Interviewer: The target is a DUF4440 domain-containing protein from Pseudomonadota.

Target sequence: MRANDIDSAAGREAIQALCNAVLDDFMAALNAHDAAGMDACMHFPHTRFAGRSIKVYQAPGDNPMDLFARLQAEDGWRYSRWESREVIQYNTDKAHVALSYTRYRADDSVIGVYESLYVMTCENGRWGIQARSSFGP

Starting binder sequence: SSSSSSSPLSSAERAELEEIAEQSIEGIEYLKRETVRLRRKARKTGDEDDVRMARQIRKFAERSAKILAAILARLAS

Backbone model:
Amino acid sequence: MRANDIDSAAGREAIQALCNAVLDDFMAALNAHDAAGMDACMHFPHTRFAGRSIKVYQAPGDNPMDLFARLQAEDGWRYSRWESREVIQYNTDKAHVALSYTRYRADDSVIGVYESLYVMTCENGRWGIQARSSFGP
Amino acid sequence: SSSSSSSPLSSAERAELEEIAEQSIEGIEYLKRETVRLRRKARKTGDEDDVRMARQIRKFAERSAKILAAILARLAS
Repeated sequence: MRANDIDSAAGREAIQALCNAVLDDFMAALNAHDAAGMDACMHFPHTRFAGRSIKVYQAPGDNPMDLFARLQAEDGWRYSRWESREVIQYNTDKAHVALSYTRYRADDSVIGVYESLYVMTCENGRWGIQARSSFGP
Repeated sequence: SSSSSSSPLSSAERAELEEIAEQSIEGIEYLKRETVRLRRKARKTGDEDDVRMARQIRKFAERSAKILAAILARLAS
């Protein structure tokens, strides 16, 4: 049964708000280079598809800590911002969020715009990011 | 066409919001317990990561409570 079978504006708005709260915290943690804060926004095991690569992080602390250094060294990345976040399918305990974000350098120039699909789940009443699918490494 | 926030709720919409609200209540209670657990852990370890995590979880519980309040207001209207 789909939670949005009736295409409820009120239900979609509620799920969107719950997901956005998590995603706001996740983006803040990313921009602060706070790996523990990013983990707090996730559910584990956490699956990441990056292009054709599949990685499963079994527990908090398993995400790579060198991500920030690699992004900075390769492209001059300093921070990211959400551009769009849309719940496209949901029920009361799971949501598929189609989203995009822009990566910026320290001088606010744009590195690029990136798209992803996040699978967000509600476990013990807490929404968190269970899986992420992106198109590049 | 009226605003979605001011429109009367159908019985199906009401049931959906009630389920979301119930889950949110449970989640907020869980997050409050996690905040207490992490504060105790931070006091034992002195780990700044544990302090930061406890604060983040508490702030998320507060944000979740605001979202819950909006859902409950919609159900009451």

All structures and binding effects here come from computed models of the complex, not from measurements.

What happens when the binder takes G27M in helix 1 and M53F in helix 2?

Designer: The predicted effect is strongly negative. In the template, meaning the best design so far, G27 grazes target N124, G125 and R126, while M53 rests on target A36 and A40. The mutant cannot be placed reliably. Added bulk may hold the helices away from the target, but either mutation could be responsible.

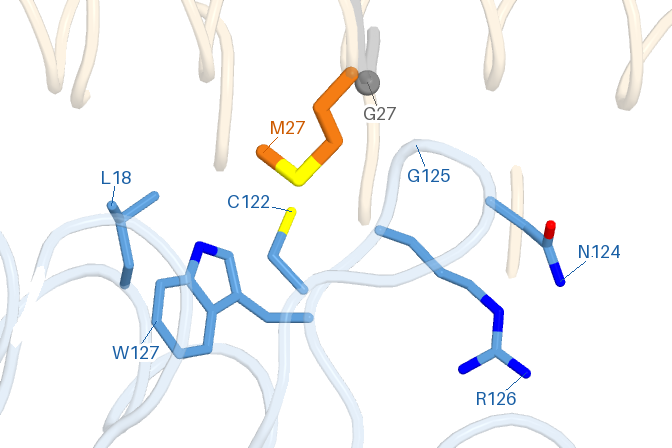
Binder G27M near target N124, G125 and R126, with the old side chain gray, the new one orange and target residues blue. These views use one predicted model apiece and draw its polar contacts as dashes; a bond that most other predictions lack is treated as absent in the text.

Interviewer: What about L17V in helix 1 with R63L in helix 2?

Designer: That pair is computed to be highly unfavorable. Binder L17 touches target A10, and binder R63 lies against target A21 while forming a salt bridge with D25. Leucine cannot supply that charge pairing, a plausible cost, although the mutant's binding arrangement is too uncertain to inspect.

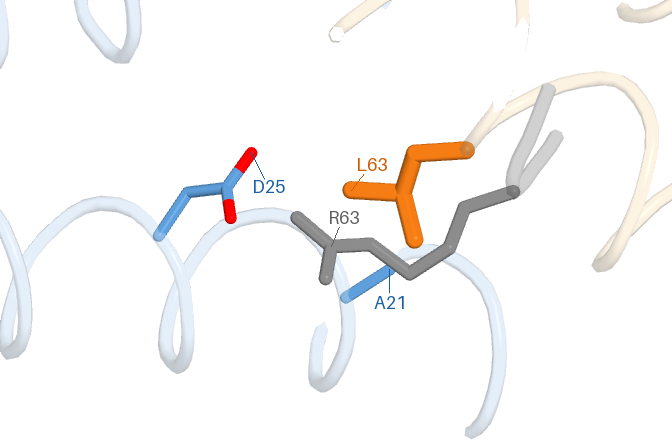
Binder R63L beside target A21 and D25.

Interviewer: And S5A in the N-terminal loop, with E13D in helix 1?

Designer: The predicted effect is neutral, so the template stays. Binder position 5 has no stable contact either way. At position 13, the shorter acid trades packing against target S8 for a hydrogen bond to it.

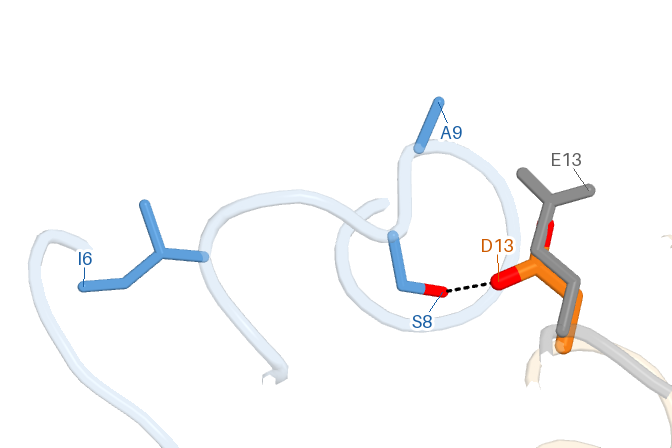
Binder E13D with target I6, S8 and A9.

Interviewer: How do S24W and G27Q, both in helix 1, fare?

Designer: They are computed to be very unfavorable. Binder S24 only brushes target L18, and G27 sits about a turn away, facing the target's N124 to R126 stretch. No dependable complex emerges. Small residues with little contact may matter because they leave room for the helix to approach.

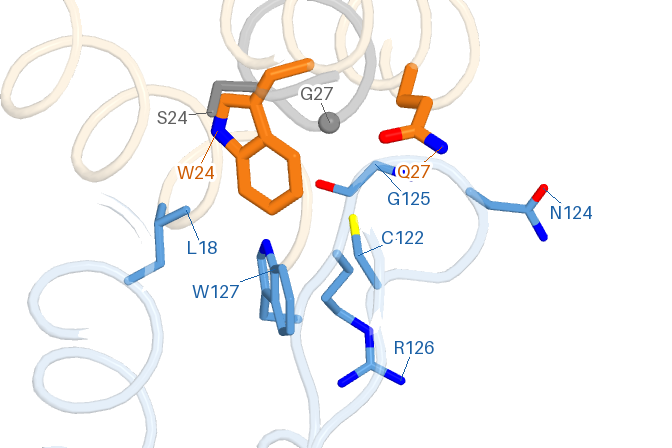
Binder G27Q and S24W among target L18, C122, N124 and R126.

Interviewer: What does L17S do together with F60W in helix 2?

Designer: The predicted effect is negative. Serine only skims target A10 and G11, where leucine packs against A10. Binder F60 meets target A21 and V22, whereas tryptophan leans on target R126 instead. Both mutations give up nonpolar contacts, so either could explain the decline.

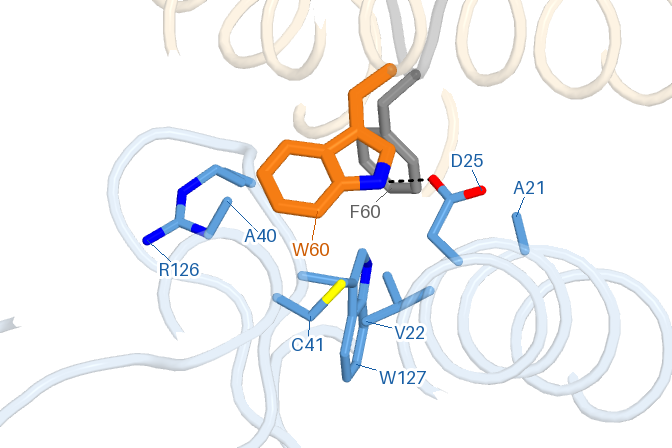
Binder F60W with target A21, V22, D25 and R126.

Interviewer: Suppose helix 1 takes Q23Y and helix 2 takes I71W.

Designer: This mutant is computed to be markedly unfavorable. In the template, Q23 lightly touches target T92, D93 and G125, and I71 sits against target A14. The rings may be too large for these places, but with no trustworthy placement, that remains an inference.

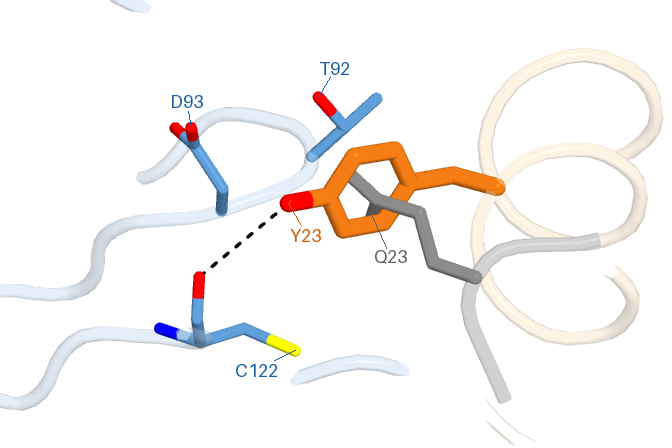
Binder Q23Y near target T92, D93 and C122.

Interviewer: What about I20E in helix 1, paired with M53F?

Designer: Here the predicted effect is strongly negative. Binder I20 covers target A14, I15 and T92, and putting a charge on that largely nonpolar patch is probably costly. The mutant has no reliable pose, though, and M53F also alters the side chain facing target A36 and A40.

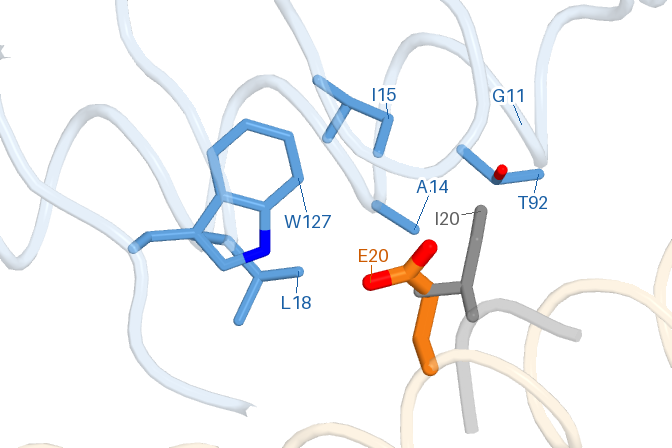
Binder I20E among target A14, I15, L18 and T92.

Interviewer: And L17H with R52D in helix 2?

Designer: The combination is computed to be highly unfavorable. Histidine brings polarity to the contact with target A10, while R52D replaces the salt-bridge partner of target D34 with a like charge. Either might upset the complex, whose geometry becomes uncertain.

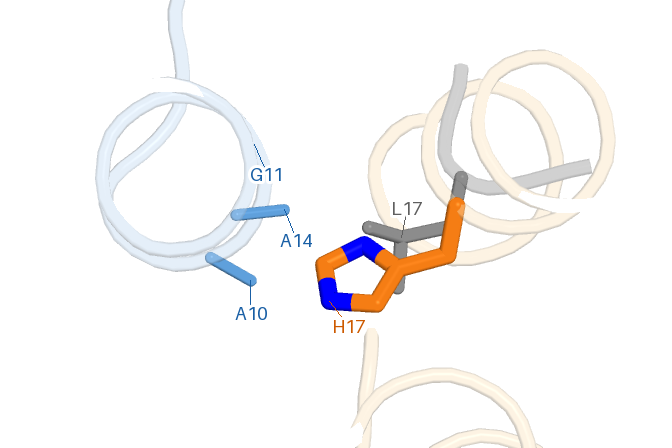
Binder L17H beside target A10, G11 and A14.

Interviewer: How does Q23E fare with I67L in helix 2?

Designer: Its predicted effect is negative, and the binder's position is poorly defined. Glutamate might be repelled by target D93, or leucine might fit target A17 and L18 less well than the differently branched isoleucine. The contacts do not settle it.

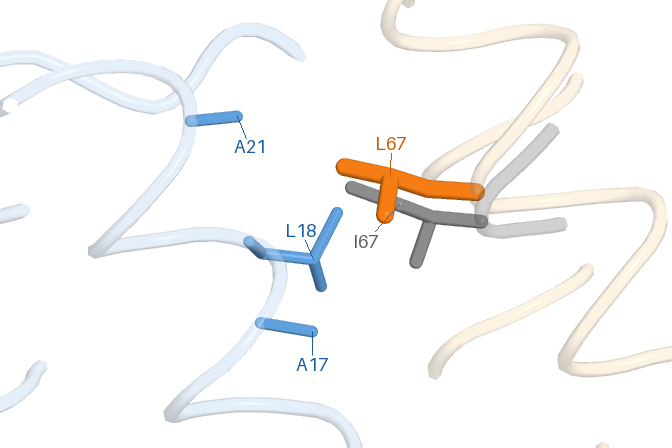
Binder I67L with target A17, L18 and A21.

Interviewer: What if S24F accompanies G27Q?

Designer: That is computed to be very unfavorable, with no credible docking. As with S24W, a ring replaces the serine near target L18, so crowding is plausible. Both mutants contain G27Q, however, so neither shows what position 24 tolerates alone.

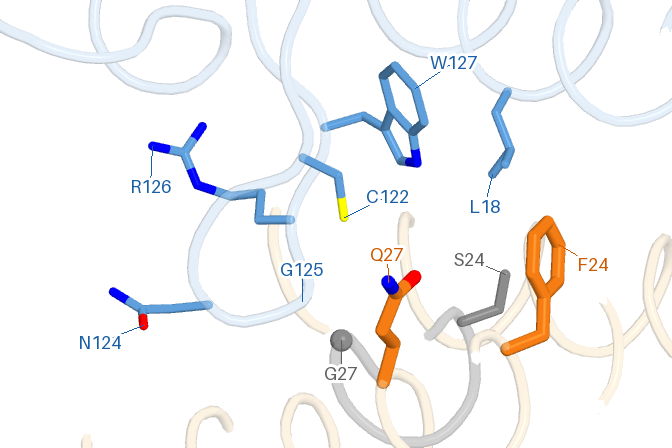
Binder G27Q and S24F near target L18, N124, G125 and R126.

Interviewer: What about S4N in the N-terminal loop, with G27L?

Designer: The predicted effect is sharply negative, and no clear binding mode remains. Binder S4 has no lasting target contact, so suspicion falls on G27L. Methionine, glutamine and leucine there all accompany large losses, suggesting little room beside target G125.

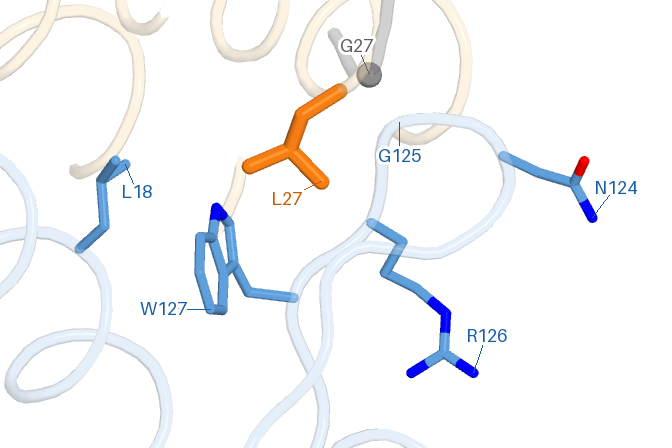
Binder G27L with target L18, N124, G125 and R126.

Interviewer: How about E16M in helix 1, with I67Y?

Designer: The pair is computed to be unfavorable. Methionine retains packing against target G11 and Y90 and adds T92, but loses glutamate's hydrogen bond to Y90. Binder Y67 contacts target A17 and A21 rather than A17 and L18, and binder I71 leaves target A14. The cost could come from either helix.

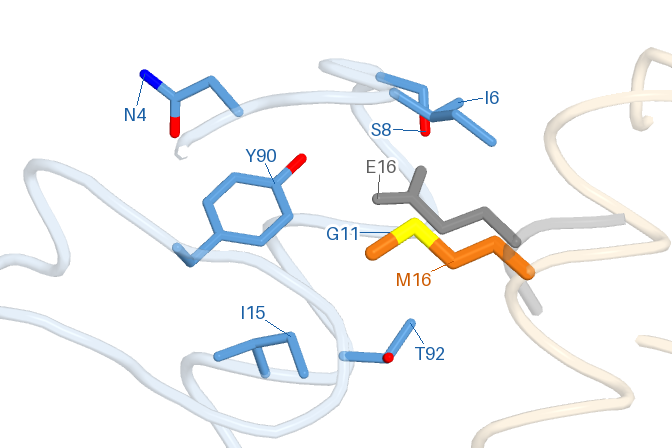
Binder E16M among target G11, Y90 and T92.

Interviewer: And G27L combined with I67Y?

Designer: The predicted effect is strongly negative, leaving no dependable new contacts to read. I67Y accompanies a smaller loss when paired with E16M, which fits the idea that binder L27 crowds the target around G125, without proving it.

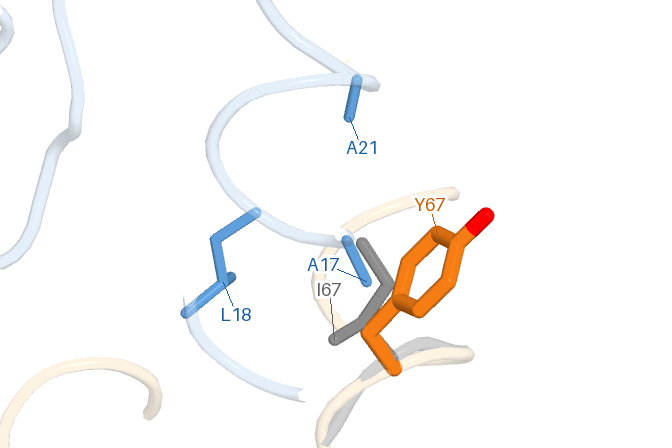
Binder I67Y, laid onto the template's pose, with target A17, L18 and A21.

Interviewer: What comes of E13P and F60P?

Designer: They are computed to be unfavorable, and the mutant's placement is doubtful. The original side chains contact target S8 from position 13, and target A21 and V22 from position 60. Proline also lacks the backbone hydrogen used in helical bonding, so the binder's own shape may suffer.

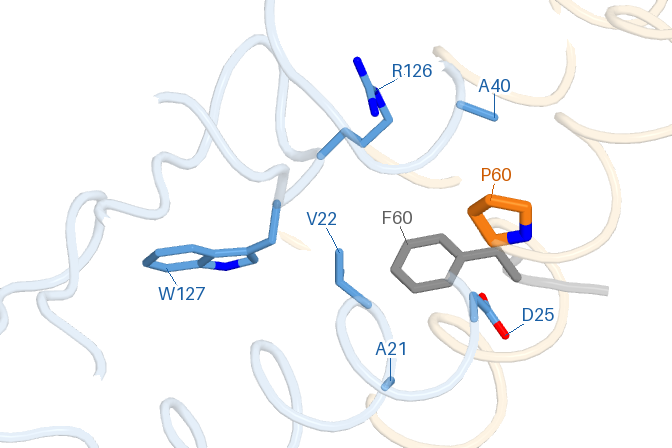
Binder F60P near target A21, V22, D25 and R126.

Interviewer: What about Q56A and R63K, both in helix 2?

Designer: The predicted effect is strongly positive, and this mutant becomes the template. Alanine gives up glutamine's hydrogen bond to the target G37 backbone, only grazing G37 and A40. Lysine keeps the contact with target A21 and the salt bridge to D25, and also packs against D25. Binder M53 now reaches target D39, and binder K59 reaches target D25. The smaller side chains may let helix 2 settle better, though neither mutation can be credited alone.

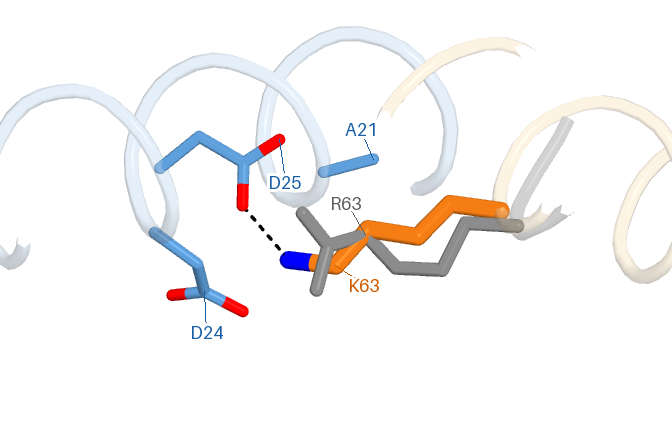
Binder R63K with target A21, D24 and D25.

Interviewer: On that template, what do Q23L and L31Y in helix 1 do?

Designer: They are computed to be highly unfavorable. Binder L23 packs against target T92 and C122, and Y31 keeps the contact with target R126. Binder I20 gains packing with target A14, and binder R52 a salt bridge to target D34, while binder K59 loses its packing and salt bridge with target D25. These mixed changes do not readily explain so large a decline.

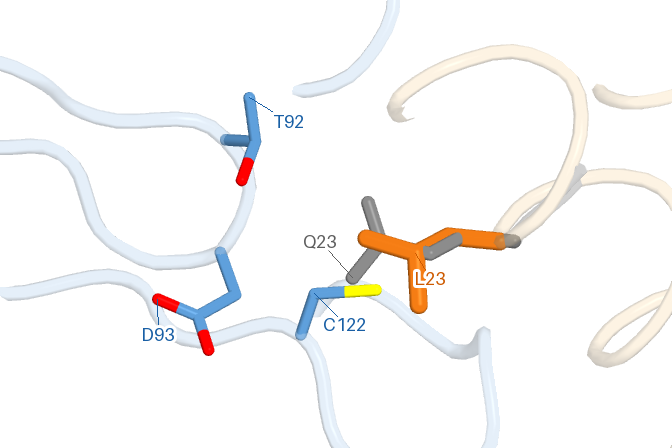
Binder Q23L beside target T92, D93 and C122.

Interviewer: How does E13D fare alongside F60L?

Designer: The predicted effect is positive, so both join the template. Binder D13 hydrogen-bonds to target S8 and rests on A10, both of which glutamate only brushes. Leucine contacts target V22 and D25 in place of A21, V22 and R126. Hydrogen bonds also form from binder E16 to target N4 and from binder Q23 to the target T92 backbone, while binder I20 trades target T92 for A14. Since E13D appears neutral in its earlier pairing, leucine may be the driver, but the background differs.

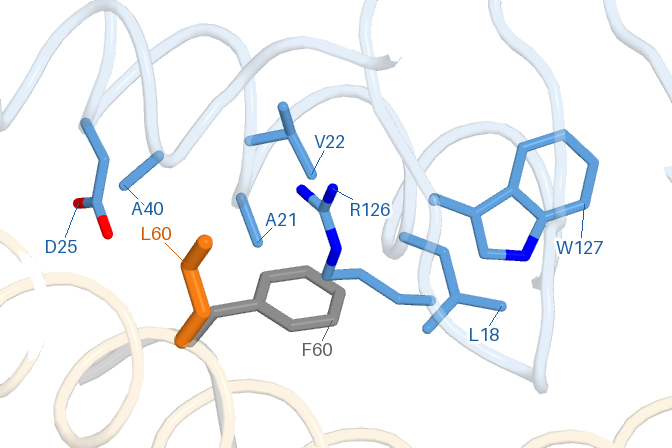
Binder F60L among target A21, V22, D25 and R126.

Interviewer: And E26K in helix 1, with L60Y?

Designer: That mutant is computed to be unfavorable. Binder position 26 hardly reaches target N124 either way. Tyrosine restores phenylalanine's contacts with target A21, V22 and R126, and binder I20 regains target T92, but the new hydrogen bonds from binder E16 and Q23 disappear. This reversal suggests that a ring at position 60 shifts how helix 1 sits.

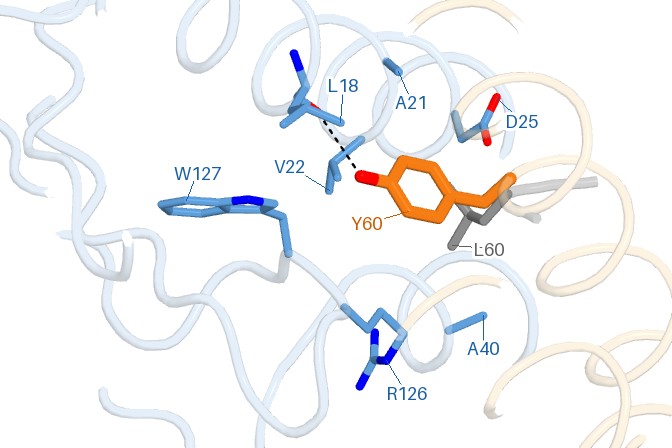
Binder L60Y with target A21, V22, D25 and R126.

Interviewer: Which design comes out best overall?

Designer: The one carrying E13D, Q56A, F60L and R63K. Its binding is computed to be far more favorable than that of the starting design, and its interface is confidently predicted.

Final sequence: SSSSSSSPLSSADRAELEEIAEQSIEGIEYLKRETVRLRRKARKTGDEDDVRMARAIRKLAEKSAKILAAILARLAS

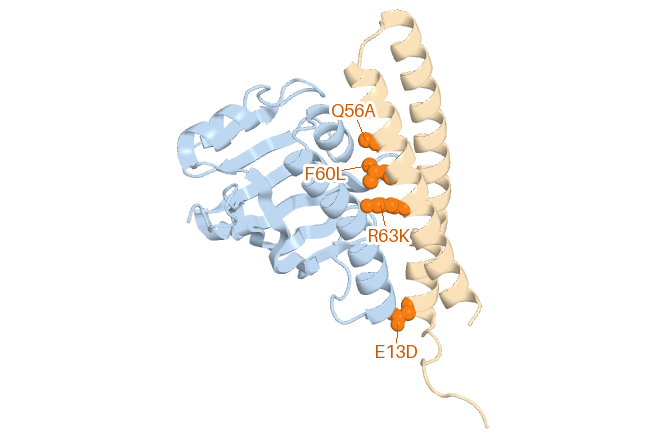
The whole final complex, with the target pale blue, the binder pale orange and side chains that differ from the start as orange spheres.

Interviewer: So what does this target want from a binder?

Designer: The predictions favor moderately sized nonpolar side chains along the target's helices. Binder L17, I20, I67 and I71 cover target A10, A14, I15, A17 and L18. Binder L60 meets target V22, while binder M53 and I57 cover the patch around target A40.

Polar contacts are favored around that core: binder D13 to target S8, binder E16 to target N4, S8 and Y90, binder E19 and Q23 to target T92, and binder K63 to target D25, with a small alanine at binder position 56.

The models argue against enlarging binder G27, charging I20, putting proline in the helices, or choosing a ring over leucine at position 60. Because every mutant carries two mutations, each of these single-position preferences remains an inference.